User: One arginine in a loop of a bacterial DUF192 domain-containing protein draws contacts from both chains of an antibody Fv. I want to learn what makes such an antibody better against this target, taking one variant at a time. Here are the sequences to start from.
Target, the DUF192 domain-containing protein: MSRAERVFGPGPHTLTCDGRAVAPVAVAETSATRGKGLSGTDRVEGALWITRCPSVHMVGMRYPIDVAVVDRDGVVLLVKTIKPWTGGTWFRRHASATVEAPAGAMASWGVVPGSRLAVDRSRAHASGEDR
Starting antibody, VH then VL: VH: QVQLVQSGAEVKKPGASVKVSCKASGYNLLQDLIHWVRQAPGQRLEWMGDIYMASDTRGYNQKFKGRVTITRDTSASTAYMELSSLRSEDTAVYYCARDLDQQGLSWGQGTLVTVSS VL: DIVMTQSPLSLPVTPGEPASISCRSRQSLVDSNGNTYLAWYLQKPGQSPQLLIYKASNRASGVPDRFSGSGSGTDFTLKISRVEAEDVGVYYCFQSLGETLTFGGGTKLEIK

Modelled complex:
Amino acid sequence: MSRAERVFGPGPHTLTCDGRAVAPVAVAETSATRGKGLSGTDRVEGALWITRCPSVHMVGMRYPIDVAVVDRDGVVLLVKTIKPWTGGTWFRRHASATVEAPAGAMASWGVVPGSRLAVDRSRAHASGEDR
Amino acid sequence: QVQLVQSGAEVKKPGASVKVSCKASGYNLLQDLIHWVRQAPGQRLEWMGDIYMASDTRGYNQKFKGRVTITRDTSASTAYMELSSLRSEDTAVYYCARDLDQQGLSWGQGTLVTVSS
Amino acid sequence: DIVMTQSPLSLPVTPGEPASISCRSRQSLVDSNGNTYLAWYLQKPGQSPQLLIYKASNRASGVPDRFSGSGSGTDFTLKISRVEAEDVGVYYCFQSLGETLTFGGGTKLEIK
């Protein structure tokens, strides 16, 4: 029997970049969800925002992802594509949170260093309309 | 190994400003966090502030509040530190350094700034 | 600011003998993920600082085996198992956990 693909997301909230909605986003706020991240999945739909996360655990990733590291105001400090199995912990000064997404997604959303990212919880992303 | 190259030594009078530059030979600093650290004669090393080259995000040591401006020129791949209202106690060697993400700092050669009347 | 205190301030050593340098921080240097933000630098006469140890105990590339770092939380030690003439200089501990990065006061190692 083939193994079922494990897909993370899409999350219930909206990721904005400089005020524009760019993707659905899930928010990891508990110690368990923050520690787990995307590990054990085969791909991600939308993004994962990991709160209170100045460093990112890369062990156990099965696919490449894009990572944006943001400060307390949501300003992107850097964007990096991280390949699977590179492992290790990654820390950046002034970082408050990390945002994980499919490889290439940050570029397609126009996310660059200096962009301001935010989670818009006032409109849950639950519909397949247009997306 | 990336080698940081800083601008040359300077002699200044009290009340003037100095601007020290820092770039890498053959390497683009755009993805780096750059620190500035000084060392007065016989004194410990003292962190002044830092800058993310790509985002222009800056942090400062509160001790230098209002006197230090850290900037960058992305097209020249160069970081700058400007210290204003110089005093004789600002005589020091000024270093730039690359942050190696929990693997310490990689330092430039240093720039001596002498402040004397 | 996280105050870093080194001892001794001066360390005269006979060549071939061991040396030990202590560093204490006023706060823990361990973050919520278990990473330790303590490094050791050697500044040889007339030179820029050079990294010896990062994450309290990891030797930087090219650093001889005679250098080792240990400790956790707030108390850290740099050891040189057998001092050589090229080891002369000032040793600094350094923390990068705080908003302001701070160095210890330095330990001057000299051959006697």
Which arginine is it, and what holds it?

Advisor: It is the target's R93. H:D50 forms a salt bridge with it, H:L33 and L:L101 pack against it, and the backbones of L:G98 and L:E99 hydrogen-bond to it. H:Y52 also packs there and reaches its backbone with a side-chain hydrogen bond. Nearby, H:D101 pairs with the target's R92, L:Y37 packs on F91, and CDR-H2 lies along L77, H94 and P113. Binder residues carry the prefix H: or L:, target residues have none, and numbering runs straight along each chain. These structures and binding effects alike are computed, not measured, and may be mistaken.

User: Take the first variant, with two heavy-chain mutations: L to D at position H:33 in CDR-H1, and D to W at position H:101 in CDR-H3. What happens?

Advisor: The pair is predicted to be strongly damaging, so the starting design remains the best design so far. Before the change, H:L33 packs on R93, while H:D101 packs on R92 and forms a salt bridge with it. Afterwards the model can't place the antibody reliably, so there are no new contacts to trust. One inference is that a charged side chain at H:33 poorly replaces an oily one, but the variant doesn't separate the two mutations.

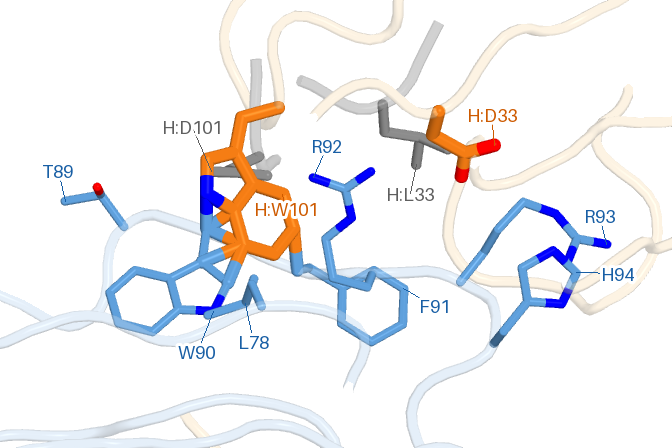
Close-up of L to D at position H:33 and D to W at position H:101, with the old side chains in gray, the new ones in orange and target residues including R92 and R93 in blue. Here and below, any dashes link polar atoms that lie close in one sampled model; a bond that most other predictions lack is treated as absent in the text.

User: Now G to A at position H:59, late in CDR-H2, together with D to Q at position H:101. Does the starting design take these?

Advisor: By the model, this variant is far less likely to bind, and neither mutation is kept. H:G59 only grazes H94 at the start, whereas H:D101 has its salt bridge and packing with R92. No dependable arrangement emerges for the mutated residues. Q is polar but uncharged, so it can't keep the salt bridge; that may contribute, though the added methyl group at H:59 could matter as much or more.

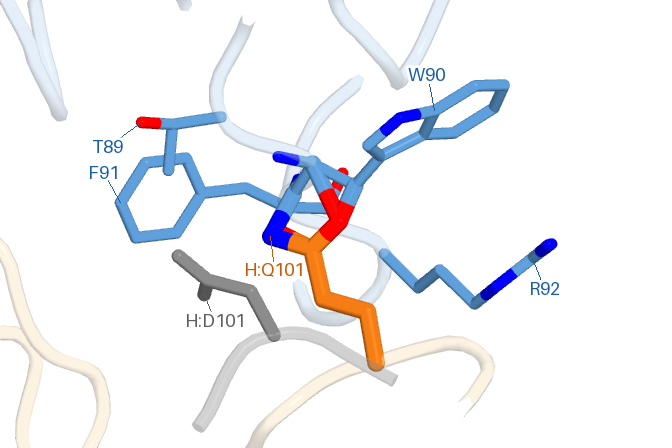
Close-up of D to Q at position H:101, with target residues T89, W90, F91 and R92.

User: What about a single mutation in CDR-H2, A to G at position H:54, where the side chain packs on P113?

Advisor: This one is predicted to improve binding, and it is carried forward into a new best design so far. The packing on P113 shrinks to a light touch. Elsewhere, the side chain of H:Q31 gains a hydrogen bond to the backbone of V79, and H:T57 now packs on H94. Perhaps the smaller residue lets the neighboring loops settle better. Since this is the only mutation, the predicted gain belongs to it.

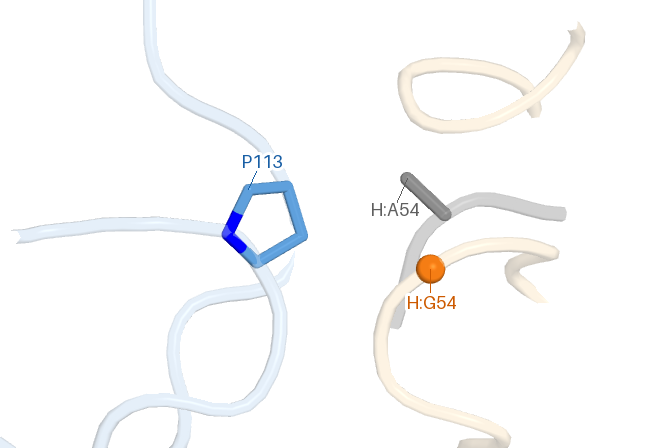
Close-up of A to G at position H:54, beside the target's P113.

User: Staying in CDR-H2, suppose D becomes F at position H:50 and Y becomes H at position H:52. How does that compare?

Advisor: The predicted effect is strongly negative, so both original residues stay. H:D50 makes a salt bridge with R93 and a hydrogen bond to H94. H:Y52 packs on L77, R93 and H94, and its side chain hydrogen-bonds to the backbone of R93. The model offers no trustworthy placement for their replacements. A plausible reason is that F has no charge with which to pair R93, although the double variant can't prove that H:50 is the cause.

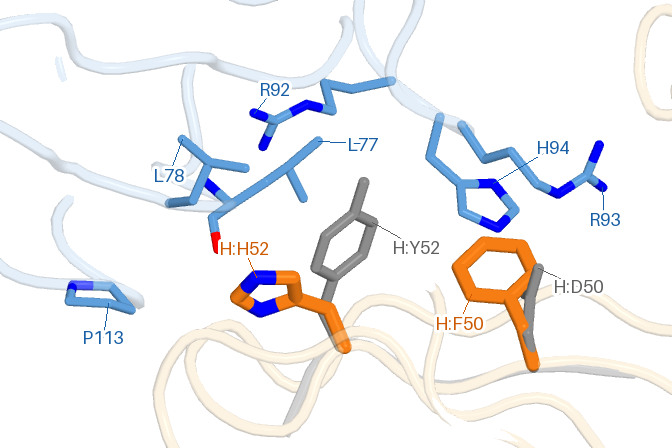
Close-up of D to F at position H:50 and Y to H at position H:52, laid onto the earlier design's pose, with target residues including R93 and H94.

User: H:Q31, in CDR-H1, now bonds to the backbone of V79. What if Q becomes M at position H:31?

Advisor: It is predicted to be tolerated, with no real change in either direction, so Q is retained. The hydrogen bond disappears, and M packs on L78, V79 and P113 instead. Farther away, H:D101 loses a salt bridge with K80. M is oily and suits those oily neighbors, which may roughly offset the lost polar contacts.

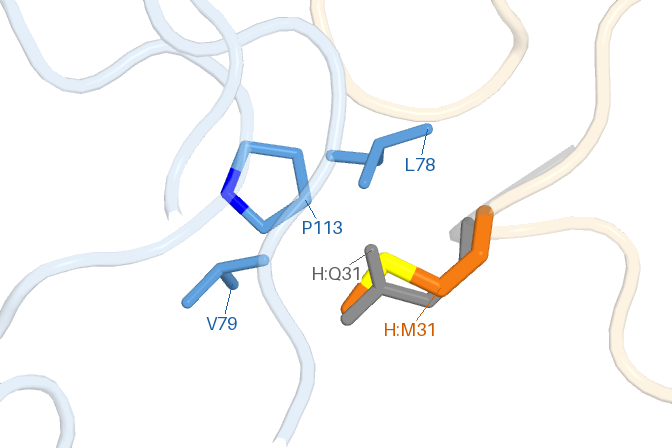
Close-up of Q to M at position H:31, with the target's L78, V79 and P113.

User: Consider D to Y at position H:101, paired with T to W at position L:36 in CDR-L1. Is this variant any different?

Advisor: Hardly; the two mutations together are tolerated, according to the prediction, and the best design so far is unchanged. H:D101 starts with salt bridges to K80 and R92 and packs on R92. Y gives up both charge pairs but keeps the packing. At L:36, neither T nor W has a steady contact with the target. An aromatic ring can lie well against an arginine, which may compensate for the missing charge.

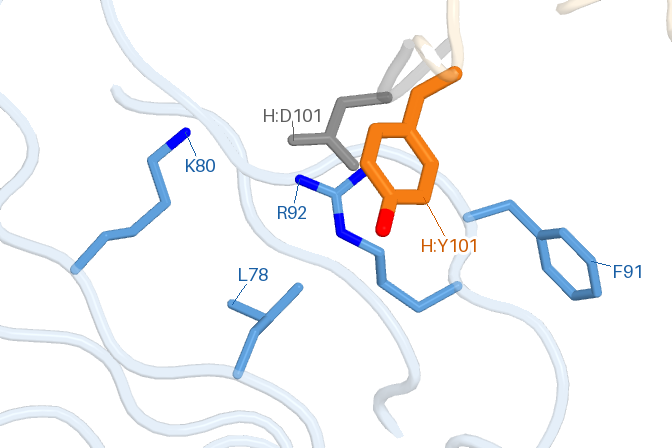
Close-up of D to Y at position H:101, with the target's L78, K80, F91 and R92.

User: Next come L to F at position H:33, which faces R93, and L to K at position L:97 in CDR-L3. Would the larger ring and the new charge fit?

Advisor: Together they are predicted to impair binding severely, and neither is adopted. H:L33 packs on R93 beforehand, while L:L97 makes only slight contact with F91. The model gives no reliable position for F or K. The added positive charge at L:97 may be unwelcome near an arginine-rich loop, but the larger ring at H:33 is an equally possible culprit.

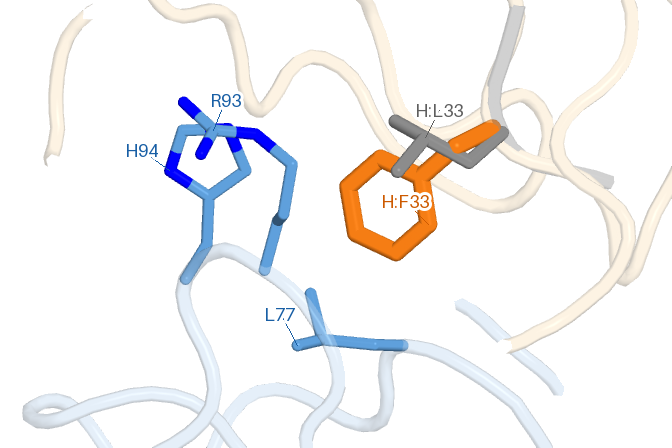
Close-up of L to F at position H:33, laid onto the earlier design's pose, with the target's L77, R93 and H94.

User: And an oily residue in CDR-H3: D to I at position H:101, along with K to L at position L:55 in CDR-L2?

Advisor: The model finds this variant about as likely to bind as the best design so far, which therefore stays put. The salt bridges from H:D101 to K80 and R92 go, but I packs on W90 and R92. Position L:55 has no steady target contact before or after. Oily packing against W90 may make up for the lost charge pairs.

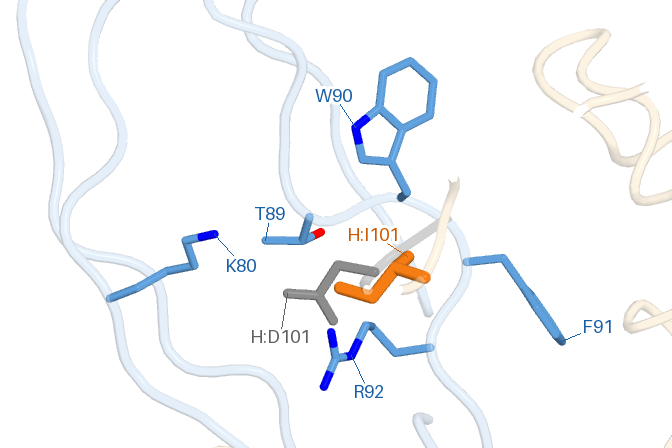
Close-up of D to I at position H:101, with target residues including W90 and R92.

User: In CDR-L3, S becomes N at position L:96 and G becomes I at position L:98. What does the loop make of that?

Advisor: A large negative effect is predicted, and both mutations are dropped. Before them, L:S96 lightly touches F91 and R93, and the backbone of L:G98 hydrogen-bonds to R93. Afterwards, the loop's contacts can't be read with any confidence. A bulky I may restrict a backbone that G leaves free, though N at L:96 can't be cleared of blame.

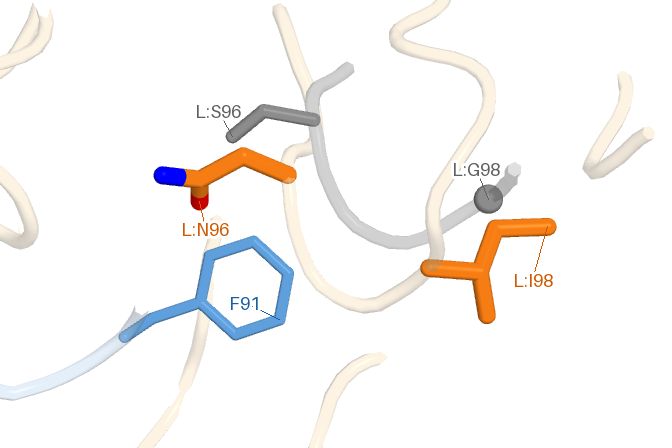
Close-up of G to I at position L:98 and S to N at position L:96, near the target's F91.

User: Now one light-chain mutation alone: N to D at position L:35, in CDR-L1 near W90. Any effect?

Advisor: None to speak of: D is predicted to be tolerated, and N remains in the best design so far. The original residue makes only slight contact with W90, while D forms a hydrogen bond to T89. That bond doesn't translate into a predicted advantage. Perhaps the new charge carries a cost that cancels it, but the contacts don't settle the point.

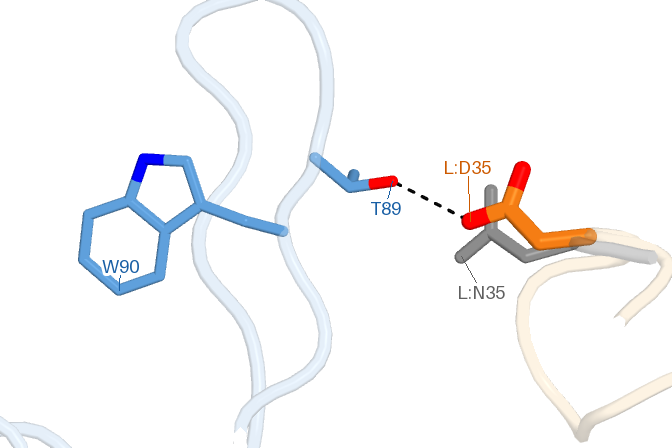
Close-up of N to D at position L:35, with the target's T89 and W90.

User: Then what if the side chain is cut back, N to A at position L:35?

Advisor: Binding is again predicted to stay about level, so this mutation isn't carried forward either. A makes no steady contact with the target. Other positions shift: H:S55 gains packing on L77, while H:Q102 loses packing on W90. N touched the target so lightly that losing its polar group probably matters little.

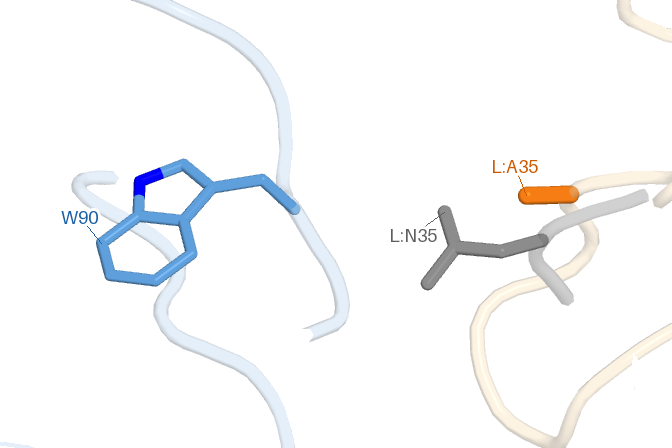
Close-up of N to A at position L:35, beside the target's W90.

User: Two residues that pack on R93 change next: L to W at position H:33, and L to E at position L:101 in CDR-L3. How does the variant fare?

Advisor: It is far less likely to bind, by the model, and both L residues stay. They pack on R93 from the heavy and light chains, but after the change no arrangement can be relied on. W is much larger than L and may not fit the space at H:33. E brings a charge that could attract an arginine, yet it also gives up L's oily surface, and this variant can't apportion the damage.

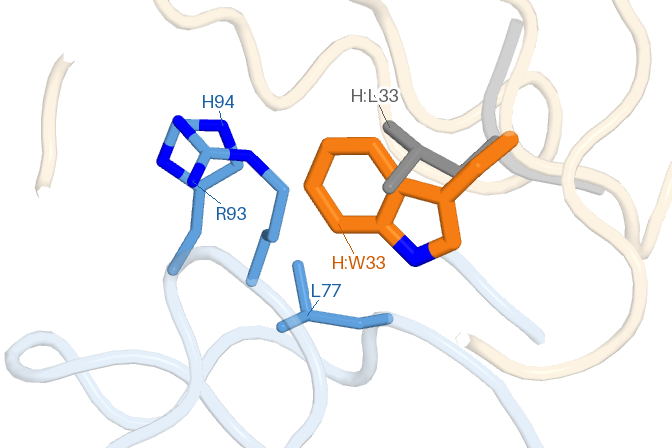
Close-up of L to W at position H:33, laid onto the earlier design's pose, with the target's L77, R93 and H94.

User: Back in CDR-H2, next to H:G54, try S to A at position H:55 and D to G at position H:56. What does the model say?

Advisor: The pair is predicted to be advantageous, and both mutations enter the new best design so far. H:S55 only brushes V75, V76, L77, P113 and G114, whereas A packs on L77. Position H:56 has no steady target contact before or after. H:Q31 gains packing on L78, and H:T57 both packs on and hydrogen-bonds to D71, while H:D101 loses its salt bridge with K80. Swapping a polar side chain for an oily one suits L77, but the variant doesn't show which mutation brings the benefit.

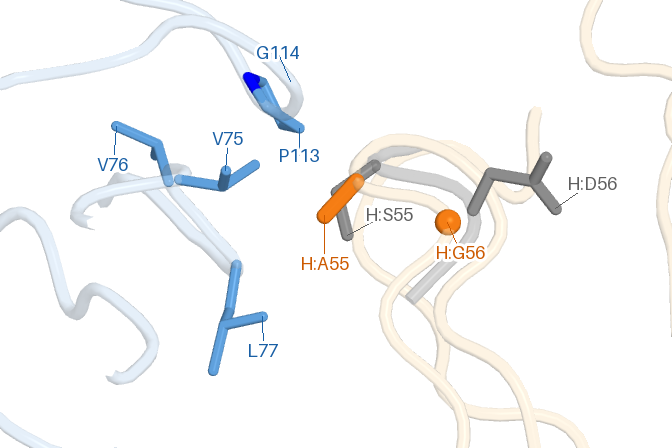
Close-up of S to A at position H:55 and D to G at position H:56, with target residues including L77 and P113.

User: H:Y52 has many contacts. What if Y becomes A at position H:52 while R becomes K at position H:58, also in CDR-H2?

Advisor: The predicted effect is positive, and these two mutations are carried forward together. Y packs on L77, R93 and H94, and hydrogen-bonds to R92 and to the backbone of R93; A merely grazes L77. Position H:58 touches H94 lightly either way, and H:T57 loses its packing on L77. These contacts don't explain the improvement, since far more are lost than gained. Relief from crowding around Y is possible, but that is a guess, and the credit can't be divided.

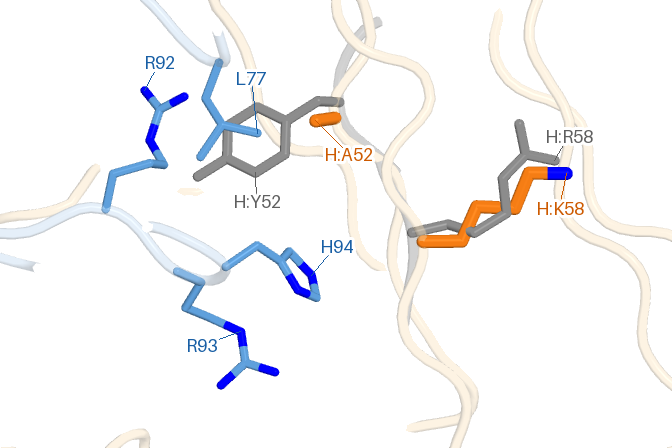
Close-up of Y to A at position H:52 and R to K at position H:58, with the target's L77, R92, R93 and H94.

User: In the light chain, how about E to D at position L:99, in CDR-L3?

Advisor: This is predicted to be tolerated, with no meaningful shift, so E stays. The backbone hydrogen bond to R93 is present with either residue. Because the backbone makes that contact, shortening the acidic side chain probably has little to disturb.

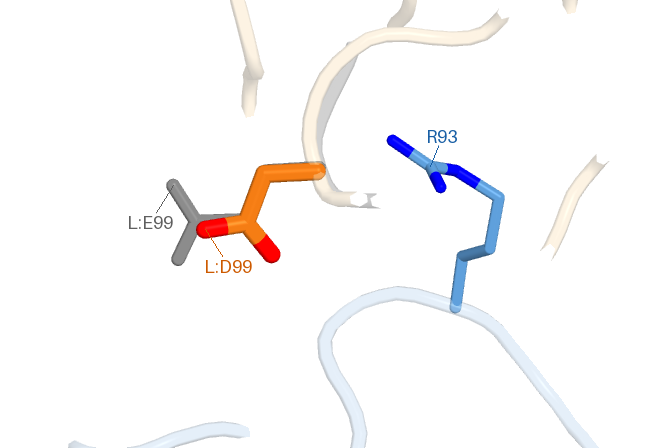
Close-up of E to D at position L:99, beside the target's R93.

User: And L to Y at position L:101, this time without a second mutation?

Advisor: The model predicts no clear gain or loss, and L is kept. Y still packs on R93, as an aromatic ring plausibly can. Around it, H:L33 gains packing on R92, and H:W47 and H:D50 gain packing on R93, but the backbone hydrogen bond from L:G98 to R93 disappears. These changes seem to balance out.

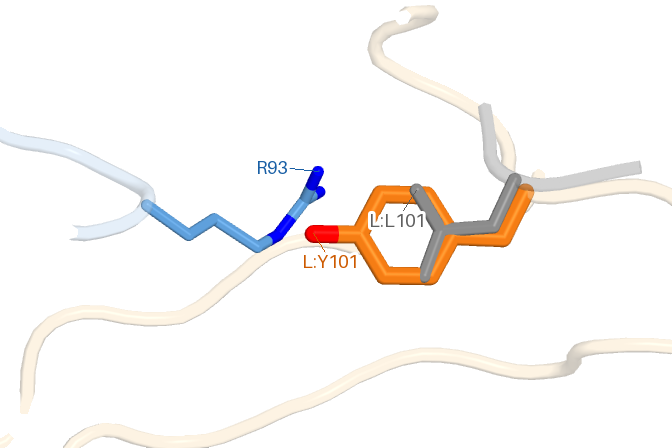
Close-up of L to Y at position L:101, against the target's R93.

User: Finally for CDR-H2, D to E at position H:50 keeps the charge, and G to L at position H:59 adds an oily side chain. Does this variant work?

Advisor: It is predicted to impair binding badly, so the best design so far keeps D and G. Oddly, E retains the salt bridge with R93 and both the hydrogen bond and packing with H94. L adds packing on H94, while H:T57 loses its packing on D71. The listed contacts don't account for so large a drop. The bulk of L where G had been may strain the loop, but E's extra length can't be excluded.

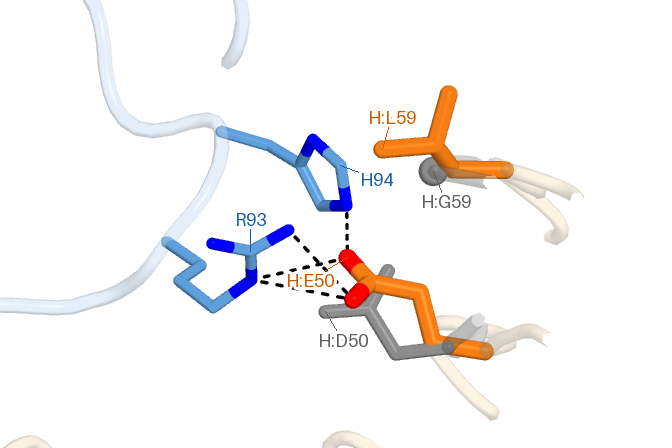
Close-up of D to E at position H:50 and G to L at position H:59, with the target's R93 and H94.

User: Where does that leave the best design, and how does it compare with the start?

Advisor: The overall best is the variant that brought in A at H:52 and K at H:58, on top of G at H:54, A at H:55 and G at H:56. It is predicted to be far more likely to bind than the starting design. H:D50 still pairs with R93, H:D101 with R92, and H:A55 packs on V75 and L77. H:Q31 packs on L78 and P113 and bonds to the backbone of V79, while H:T57 bonds to D71.
Final antibody, VH then VL: VH: QVQLVQSGAEVKKPGASVKVSCKASGYNLLQDLIHWVRQAPGQRLEWMGDIAMGAGTKGYNQKFKGRVTITRDTSASTAYMELSSLRSEDTAVYYCARDLDQQGLSWGQGTLVTVSS VL: DIVMTQSPLSLPVTPGEPASISCRSRQSLVDSNGNTYLAWYLQKPGQSPQLLIYKASNRASGVPDRFSGSGSGTDFTLKISRVEAEDVGVYYCFQSLGETLTFGGGTKLEIK

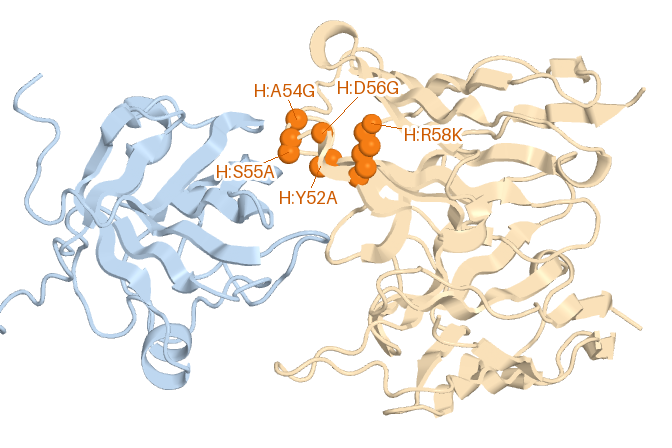
The whole final complex, with the target in pale blue, the binder in pale orange and the side chains that differ from the start as orange spheres.

User: So what does this target want from a binder?

Advisor: The predictions favor an antibody that surrounds R93 from both chains. At H:50, keep the acidic D: replacing it with F or E goes with a large predicted loss, though always alongside another mutation. At H:33, keep the oily, mid-sized L; D, F and W all appear in strongly damaging pairs. In the light chain, L:101 needs a side chain that packs on R93, and either L or Y serves. G at L:98 looks worth keeping, though its one replacement was also tested in a pair.

CDR-H2 seems to want small residues near the target's L77 and P113. G at H:54 has the clearest support, because it was tested alone. A at H:55 with G at H:56, and A at H:52 with K at H:58, are favored only as pairs. Avoid adding bulk at H:59, where both A and L accompany large predicted losses, again without being isolated.

Other positions are more forgiving. H:31 accepts polar Q or oily M, L:35 accepts N, D or A, and L:99 accepts E or D. H:101 can pair with R92 through D or pack on it through Y or I, while Q and W occur only in damaging pairs. The broader lesson is that counting contacts isn't enough: losing Y's many contacts at H:52 accompanied a predicted gain, and keeping D's contacts with E at H:50 didn't prevent a predicted loss.